# Fitting a minibinder to a DUF86 domain-containing protein

The binder covers a mostly helical surface of a DUF86 domain-containing protein from Eubacteriales, where nonpolar side chains lie among charged ones. Every structure here is computed, as is every verdict on binding; nothing is measured.

Target: MPRIEDSERDINIISHILDYCRDIETTHAEFSRSKEKFFLTRTYQNAVGMCVLQIGELVKHLSPAFTKAHPSIDWRSAARARDIYAHHYGRMDFEIAWETATTVIDELTAFCEEYLS

Starting binder, 91 residues: SEEAREQAAVTRELAAQLLAEIAAYRKDPENREKHKKAILEFLDELMEEIKDNDELYGFVDGVKFIASRYLFRDDFDGLARFVERLEARAQ

The two are predicted to dock like this:
């Protein structure tokens, strides 16, 4: 059985991941979820990128018991999102960045909402 | 520029290989895990070939990140569509 401290910490982590996912959704709404605007607008890219960096870091702190109990998400891959976004001293490829900002984030948002409901 | 040409060439190569492997999977779906392994091994081999070029390495590593997520869900069609979008932008 997971320790009660681990359960409370994991719930808090998931809540913070969802907050960042919702910040990304708010940013998408501000720019009409436009792929073209994302490619052309540095403030859009940076707002999303900061959230993705934080989400990836938070995922790294989920307990092993939590990630094992929820195998529908590829948690090792989700943790790598930080490294993919942070590594690029220049510009991340916009197609990869858009895919992360949409498909990957939509998946995490759906999981977090269900888990916390 | 020479850098843009290099990325376009890498993109065309990885697209050709990934789409060919996805096509092979569609004719051989009972060996799904073999095809996933082939895709990821190809990307790893390509990353090793270009490891001295930080921008190309980072690009292929990003492709591997997206590909691994599609493959985790057995979504070969989604991966194919992503790869086709990459290829279209390399034109």
């Amino acid at each position: 059985m997971p320790r009660i401290e681990d359960s409370e910490r994991d719930i808090n982590i998931i809540s913070h991941i969802l907050d960042y996912c919702r910040d990304i959704e708010t940013t998408h709404a501000e720019f009409s979820r436009s792929k073209e605007k994302f490619f052309l607008t540095r403030t859009y890219q940076n707002a999303v990128g900061m959230c993705v960096l934080q989400i990836g870091e938070l995922v790294k702190h989920l307990s092993p018991a939590f990630t094992k109990a929820h195998p529908s998400i590829d948690w090792r891959s989700a943790a790598r999102a930080r490294d993919i976004y942070a590594h690029h001293y220049g510009r991340m490829d916009f197609e990869i960045a858009w895919e992360t900002a949409t498909t990957v984030i939509d998946e995490l948002t759906a999981f977090c909402e269900e888990y916390l409901s | 520029s020479e850098e843009a040409r290099e990325q376009a060439a890498v993109t065309r190569e990885l697209a050709a290989q990934l789409l060919a492997e996805i096509a092979a999977y569609r004719k051989d779906p009972e060996n799904r895990e073999k095809h996933k392994k082939a895709i990821l091994e190809f990307l790893d081999e390509l990353m090793e070939e270009i490891k001295d070029n930080d921008e190309l390495y980072g690009f292929v590593d990003g492709v591997k990140f997206i590909a691994s997520r599609y493959l985790f869900r057995d979504d070969f069609d989604g991966l194919a569509r992503f790869v086709e979008r990459l290829e279209a932008r390399a034109q």

Each candidate is built on the best design so far, called the parent, and compared with it. Substitutions are always in the binder.

## D61K and R85E

Problem: D61 in helix 3 forms a salt bridge with target R80. R85 in helix 4 pairs with target E95 and E99, close to K35. Is the D61K/R85E candidate predicted to at least match the parent?

Solution: No, it falls far short, with no reliable docked pose. Both charge reversals probably turn attraction into repulsion, though their effects cannot be separated.

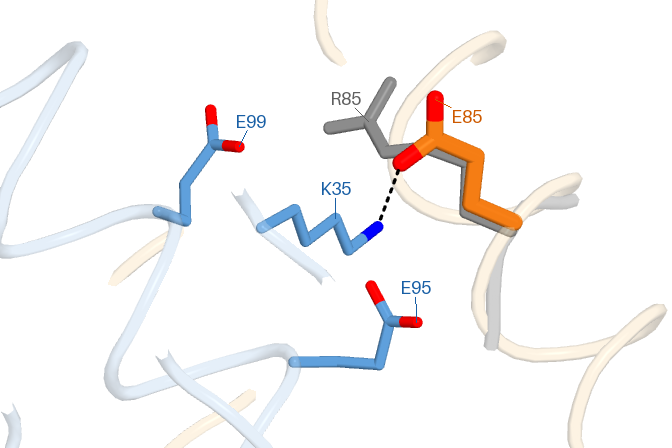
R85E by target K35, E95 and E99, with the old side chain gray, the new one orange and target residues blue. These views use one predicted model apiece and draw its polar contacts as dashes; the discussion ignores those that don't recur across predictions.

## R69G and F82W

Problem: R69 in helix 3 hydrogen-bonds to target S77, lies against V104 and pairs with E107. F82 in helix 4 rests on target E95, I96 and E99. Do R69G and F82W damage the predicted interface?

Solution: No, they likely benefit binding, and this becomes the parent. G69 makes no lasting contact, W82 keeps the same partners, and the salt bridge to target E95 passes from binder R85 to R89. These contacts do not clearly explain the gain.

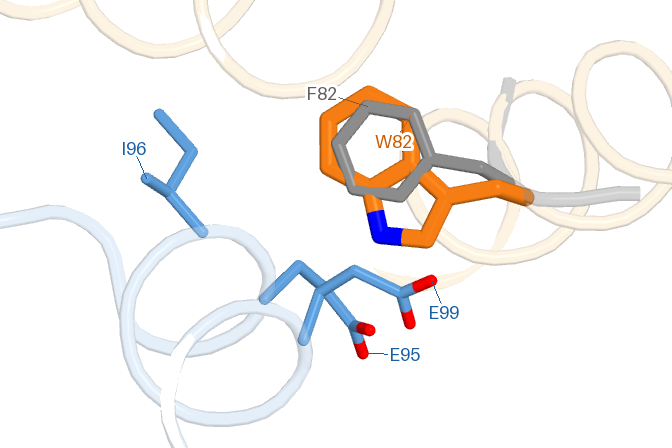
F82W by target E95, I96 and E99.

## V63L

Problem: V63 in helix 3 only grazes target I96. Briefly, what does V63L do to predicted binding?

Solution: It impairs it severely, leaving no dependable pose. The longer leucine may disturb the packing around helix 3.

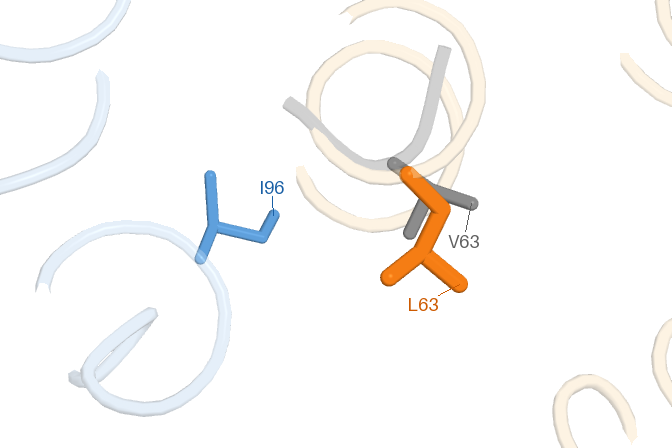
V63L by target I96.

## F59Y, D61Y and Y70R

Problem: In helix 3, F59 rests on target D93 and I96, D61 pairs with R80, and Y70 packs against and hydrogen-bonds to target E99. With F59Y, D61Y and Y70R, does predicted affinity rise or fall?

Solution: It falls sharply, and no convincing complex forms. Losing the R80 salt bridge or altering either aromatic contact could be responsible.

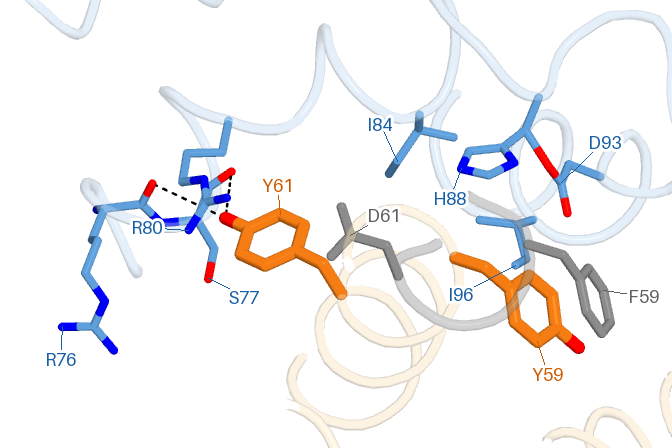
D61Y and F59Y by target R80, I84, D93 and I96.

## F59M

Problem: The F59 ring lies against target D93 and I96. Does modelled binding survive F59M intact?

Solution: No, it weakens greatly. M59 keeps D93 but loses I96, despite a new hydrogen bond from the binder's G58 backbone to target H88. A flexible chain apparently cannot replace the ring's broad nonpolar face.

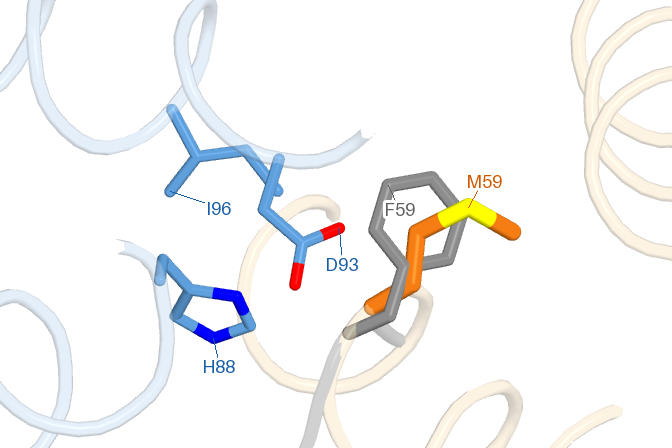
F59M by target H88, D93 and I96.

## E55G

Problem: E55 in helix 3 has no persistent target contact. Does E55G retain, exceed or fall short of the parent's predicted binding?

Solution: It roughly retains it, and the parent stays. G55 makes no lasting contact either, so this side chain seems dispensable.

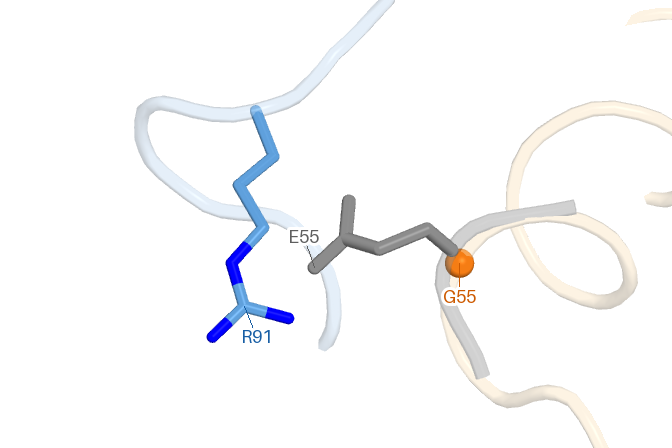
E55G by target R91.

## G58F and R89Q

Problem: G58 in helix 3 brushes target H88. R89 in helix 4 lies against target F94 and forms a salt bridge with E95. Is G58F/R89Q predicted to be at least as good as the parent?

Solution: No, it is far worse, with no trustworthy pose. A ring may not fit where glycine sat, and glutamine removes a charge; neither is tested alone.

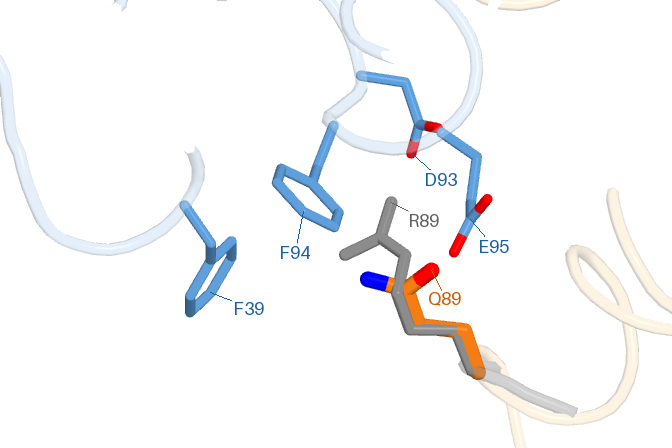
R89Q, laid onto the parent's pose, by target F39, D93, F94 and E95.

## G69W

Problem: G69 in helix 3 makes no steady contact with the target. Does G69W harm the modelled interface?

Solution: No, binding likely benefits, and this becomes the parent. W69 packs against target D74, S77, A78, V104, E107 and L108 and hydrogen-bonds to E107, while binder F65 reaches V104. The indole probably fills a partly nonpolar hollow while offering a donor to its acidic edge.

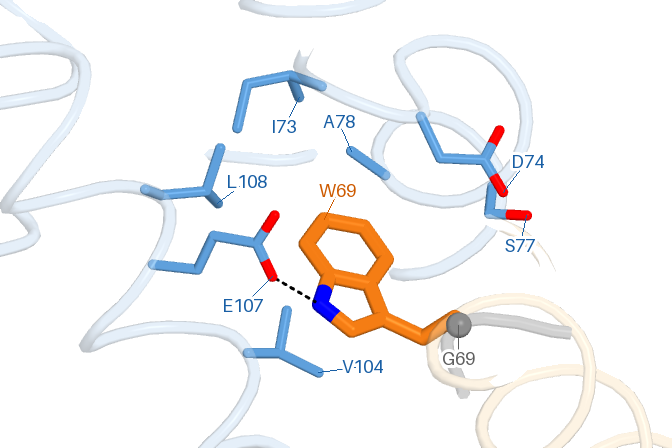
G69W by target D74, S77, A78, V104, E107 and L108.

## G58S, F59A and S68K

Problem: In helix 3, the G58 backbone hydrogen-bonds to target H88, F59 covers D93 and I96, and S68 skims target D74 and S77. How do G58S, F59A and S68K affect predicted binding?

Solution: They impair it heavily. S58 loses H88, A59 rests on target M92 instead, and K68 still only skims its neighbors. Removing the ring is a plausible cause, given F59M.

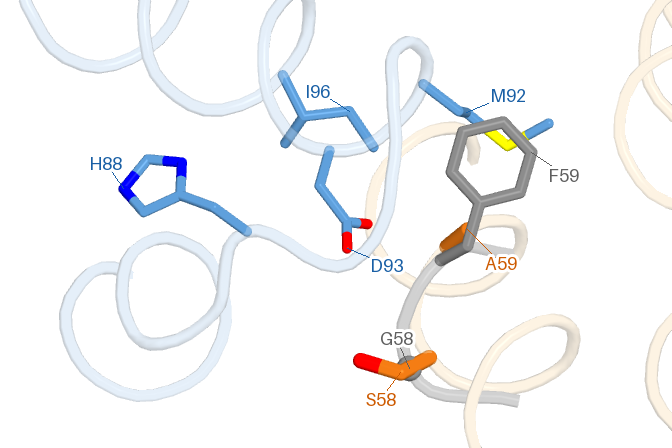
F59A and G58S by target H88, M92, D93 and I96.

## R32P

Problem: R32 in helix 2 has no regular target partner. Does R32P gain or lose predicted affinity?

Solution: Neither; it is about unchanged, and the parent stays. Binder R89 slips off target F94, but P32 itself seems too remote to matter.

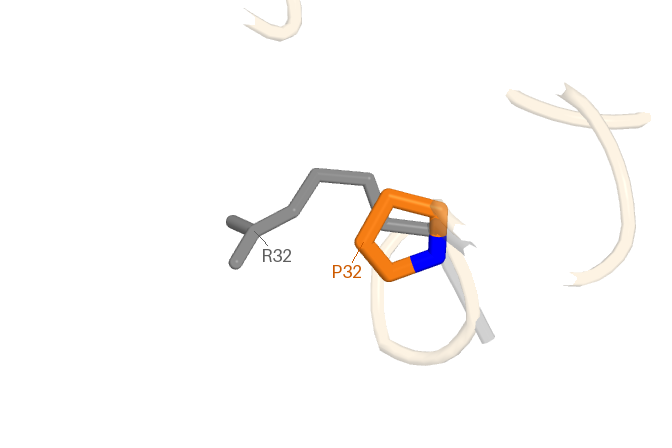
R32P, with no target residue close enough to draw.

## Q17E

Problem: Q17 in helix 1 makes no lasting target contact. Does predicted binding survive Q17E?

Solution: Yes, essentially intact, and the parent is kept. The new charge is probably too distant to affect the target.

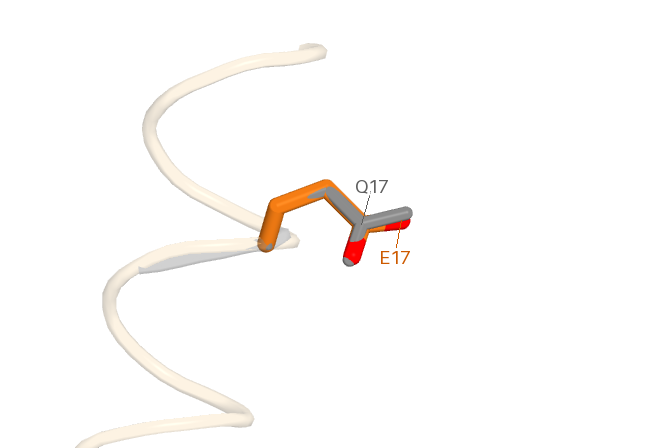
Q17E, with no target residue in range.

## R89K

Problem: R89 touches target F94 and pairs with E95. Does R89K retain, exceed or fall short of the parent's computed binding?

Solution: It about retains it, without replacing the parent. K89 stays against E95 but loses F94 and the salt bridge, so neither appears essential.

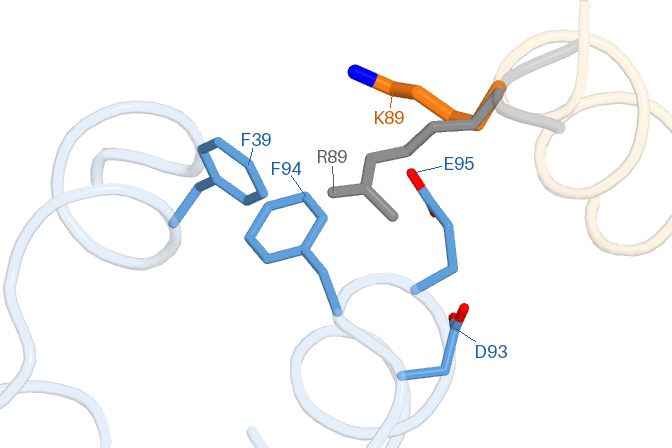
R89K by target F39, D93, F94 and E95.

## Q7N, R73Y and L86R

Problem: Q7 in helix 1 hydrogen-bonds to target D93, R73 in helix 3 pairs with target E107, and L86 in helix 4 rests on target E95. Is Q7N/R73Y/L86R expected to match the parent?

Solution: No, it falls far short. N7 loses D93, Y73 trades E107 for a hydrogen bond to the target's S72 backbone, and binder W69 loses L108 and its bond to E107. These losses seem to outweigh a new salt bridge from R86 to target D93.

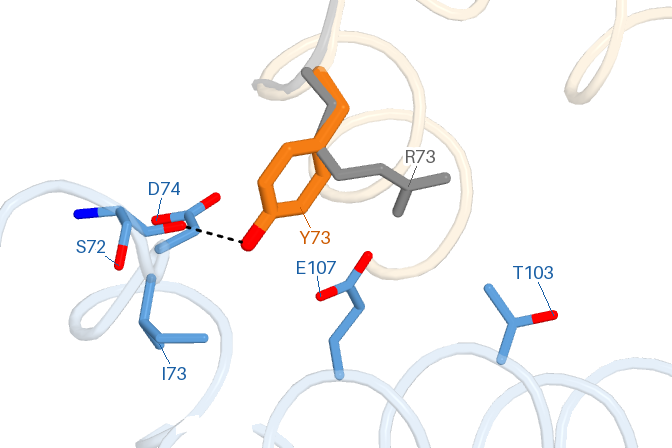
R73Y by target S72, I73, D74, T103 and E107.

## R89D

Problem: R89 sits against target F94, its charge balanced by E95. Does R89D damage the predicted interface?

Solution: Yes, binding likely suffers. D89 puts a negative charge beside target E95, and binder Q7 loses its bond to D93. Since lysine is tolerated without a salt bridge, repulsion is the likelier cause.

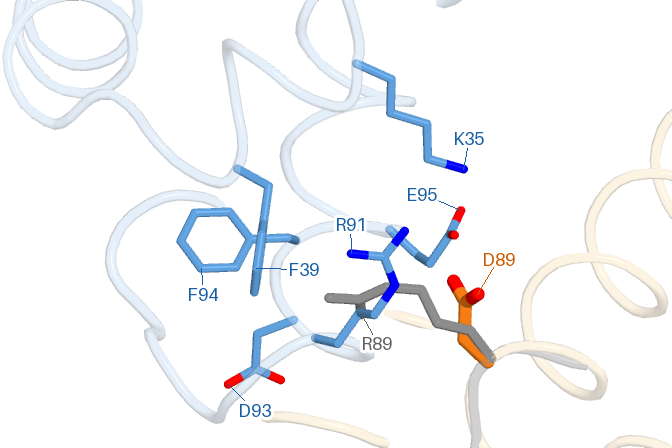
R89D by target K35, F39, D93, F94 and E95.

## L86V

Problem: L86 leans on target E95. What is the predicted effect of L86V on binding?

Solution: Little or none, and the parent stays. V86 still touches E95, so a smaller nonpolar side chain apparently suffices.

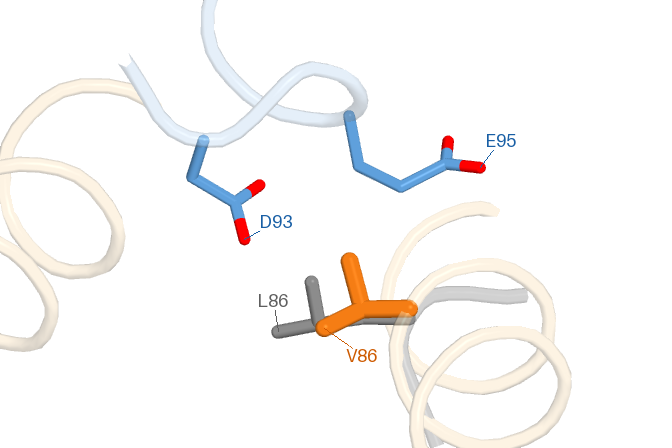
L86V by target D93 and E95.

## Q7N, F59V and F65I

Problem: Q7 bonds to target D93, and F59 covers D93 and I96. F65 in helix 3 packs against target S77, A81, I84, T100 and V104. Does Q7N/F59V/F65I gain or lose predicted affinity?

Solution: It loses a great deal. N7 disengages, V59 hardly reaches its partners, and I65 rests on just R80 and I84. The smaller branched side chains probably underfill the space the rings occupied.

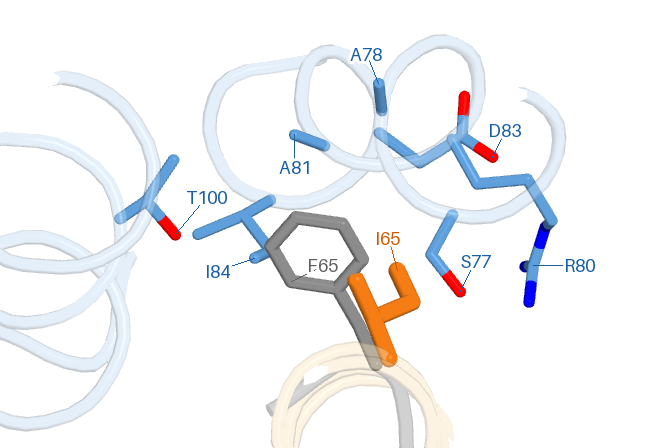
F65I by target S77, R80, A81, I84 and T100.

## D61E, F72Y and L86T

Problem: D61 pairs with target R80, F72 in helix 3 rests on the target's I73 and D74 loop, and L86 touches target E95. Does modelled binding come through D61E, F72Y and L86T intact?

Solution: No, it weakens. E61 keeps R80 and adds I84, Y72 hydrogen-bonds to the target backbone at P71 and I73, and T86 keeps E95. Binder W69 loses L108 and R89 loses F94, but the contacts offer no clear explanation.

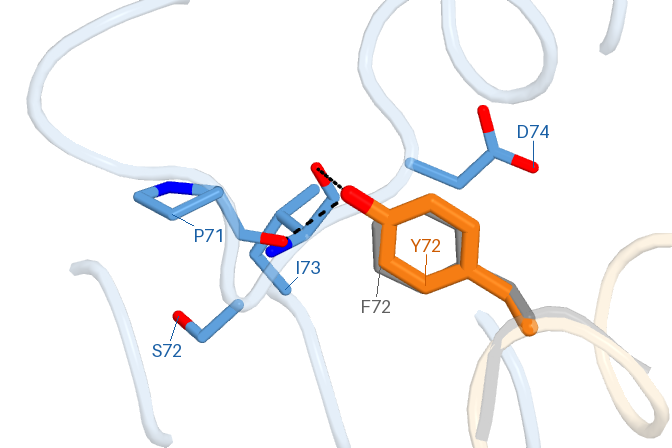
F72Y by target P71, S72, I73 and D74.

## Q7M, D61Y and G62L

Problem: Q7 bonds to target D93, D61 pairs with R80, and G62 in helix 3 lightly touches target I84 and I96. Does Q7M/D61Y/G62L retain, exceed or fall short of the parent's predicted binding?

Solution: It falls far short. M7 loses D93, Y61 replaces the salt bridge with a hydrogen bond, and L62 presses on I84 and I96. Lost polar pairing or crowding at position 62 may be responsible.

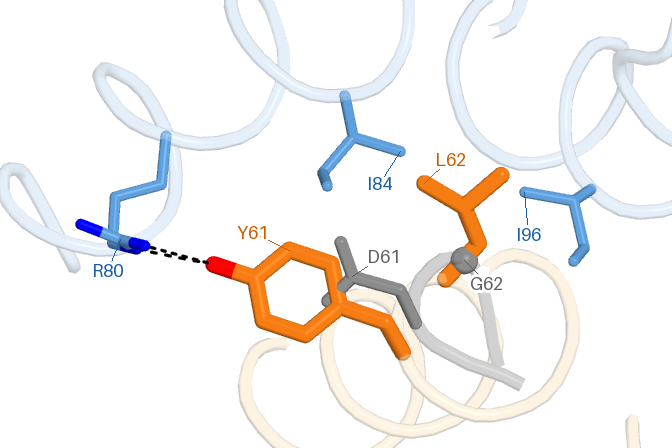
G62L and D61Y by target R80, I84 and I96.

## Q7K, R73K and W82F

Problem: Q7 bonds to target D93, R73 pairs with target E107, and W82 rests on target E95, I96 and E99. Is Q7K/R73K/W82F predicted to be at least as good as the parent?

Solution: Yes, it surpasses it and is carried forward. K7 forms a salt bridge with D93, K73 and F82 keep their positions' partners, and binder Y70 gains a hydrogen bond to target T103. The new charge pair may help, though no substitution is isolated.

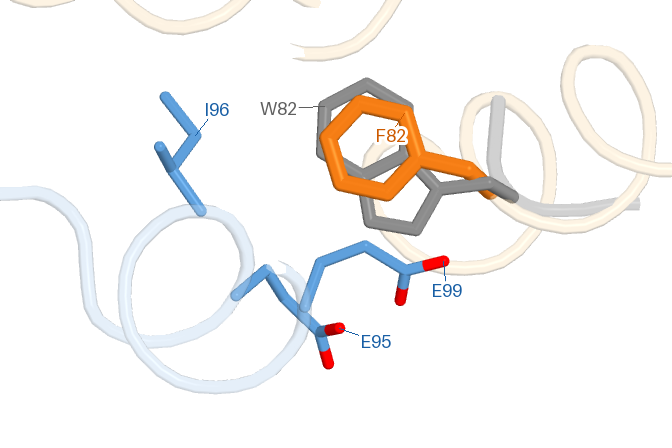
W82F by target E95, I96 and E99.

## What this target wants

The last candidate is the best overall, with a confidently modelled interface and far better predicted binding than the start. Its net changes are Q7K, R69W and R73K.

Final binder: SEEAREKAAVTRELAAQLLAEIAAYRKDPENREKHKKAILEFLDELMEEIKDNDELYGFVDGVKFIASWYLFKDDFDGLARFVERLEARAQ

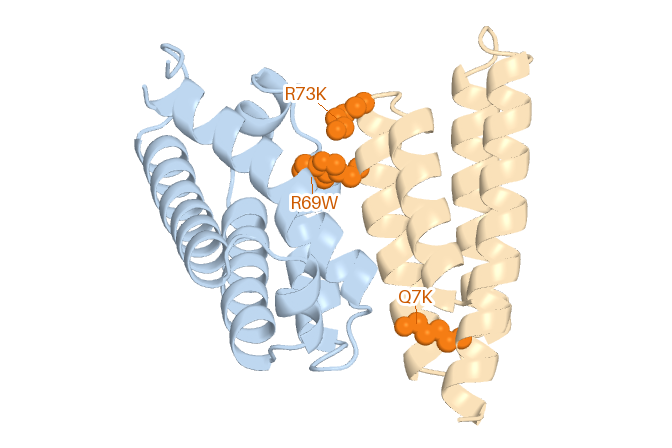
The final complex, with the target pale blue, the binder pale orange and side chains that differ from the start as orange spheres.

The predictions favor an aromatic face on helix 3: F59 on target I96, F65 over A81, I84 and V104, W69 between A78, V104 and E107, Y70 at E99 and T103, and F72 on the I73 and D74 loop. Single substitutions support F59 and W69 most directly. In helix 4, position 82 accommodates phenylalanine or tryptophan, and 86 leucine or valine.

Around this face, they favor positive side chains opposite the target's acids: binder K7 at D93, K73 at E107, R85 at E99, and arginine or lysine at 89 beside E95.

They disfavor replacing F59, lengthening V63 and placing an acid at 89. On the less certain evidence of combined substitutions, they also disfavor enlarging G58 or G62, shrinking F65 and removing the acid at 61.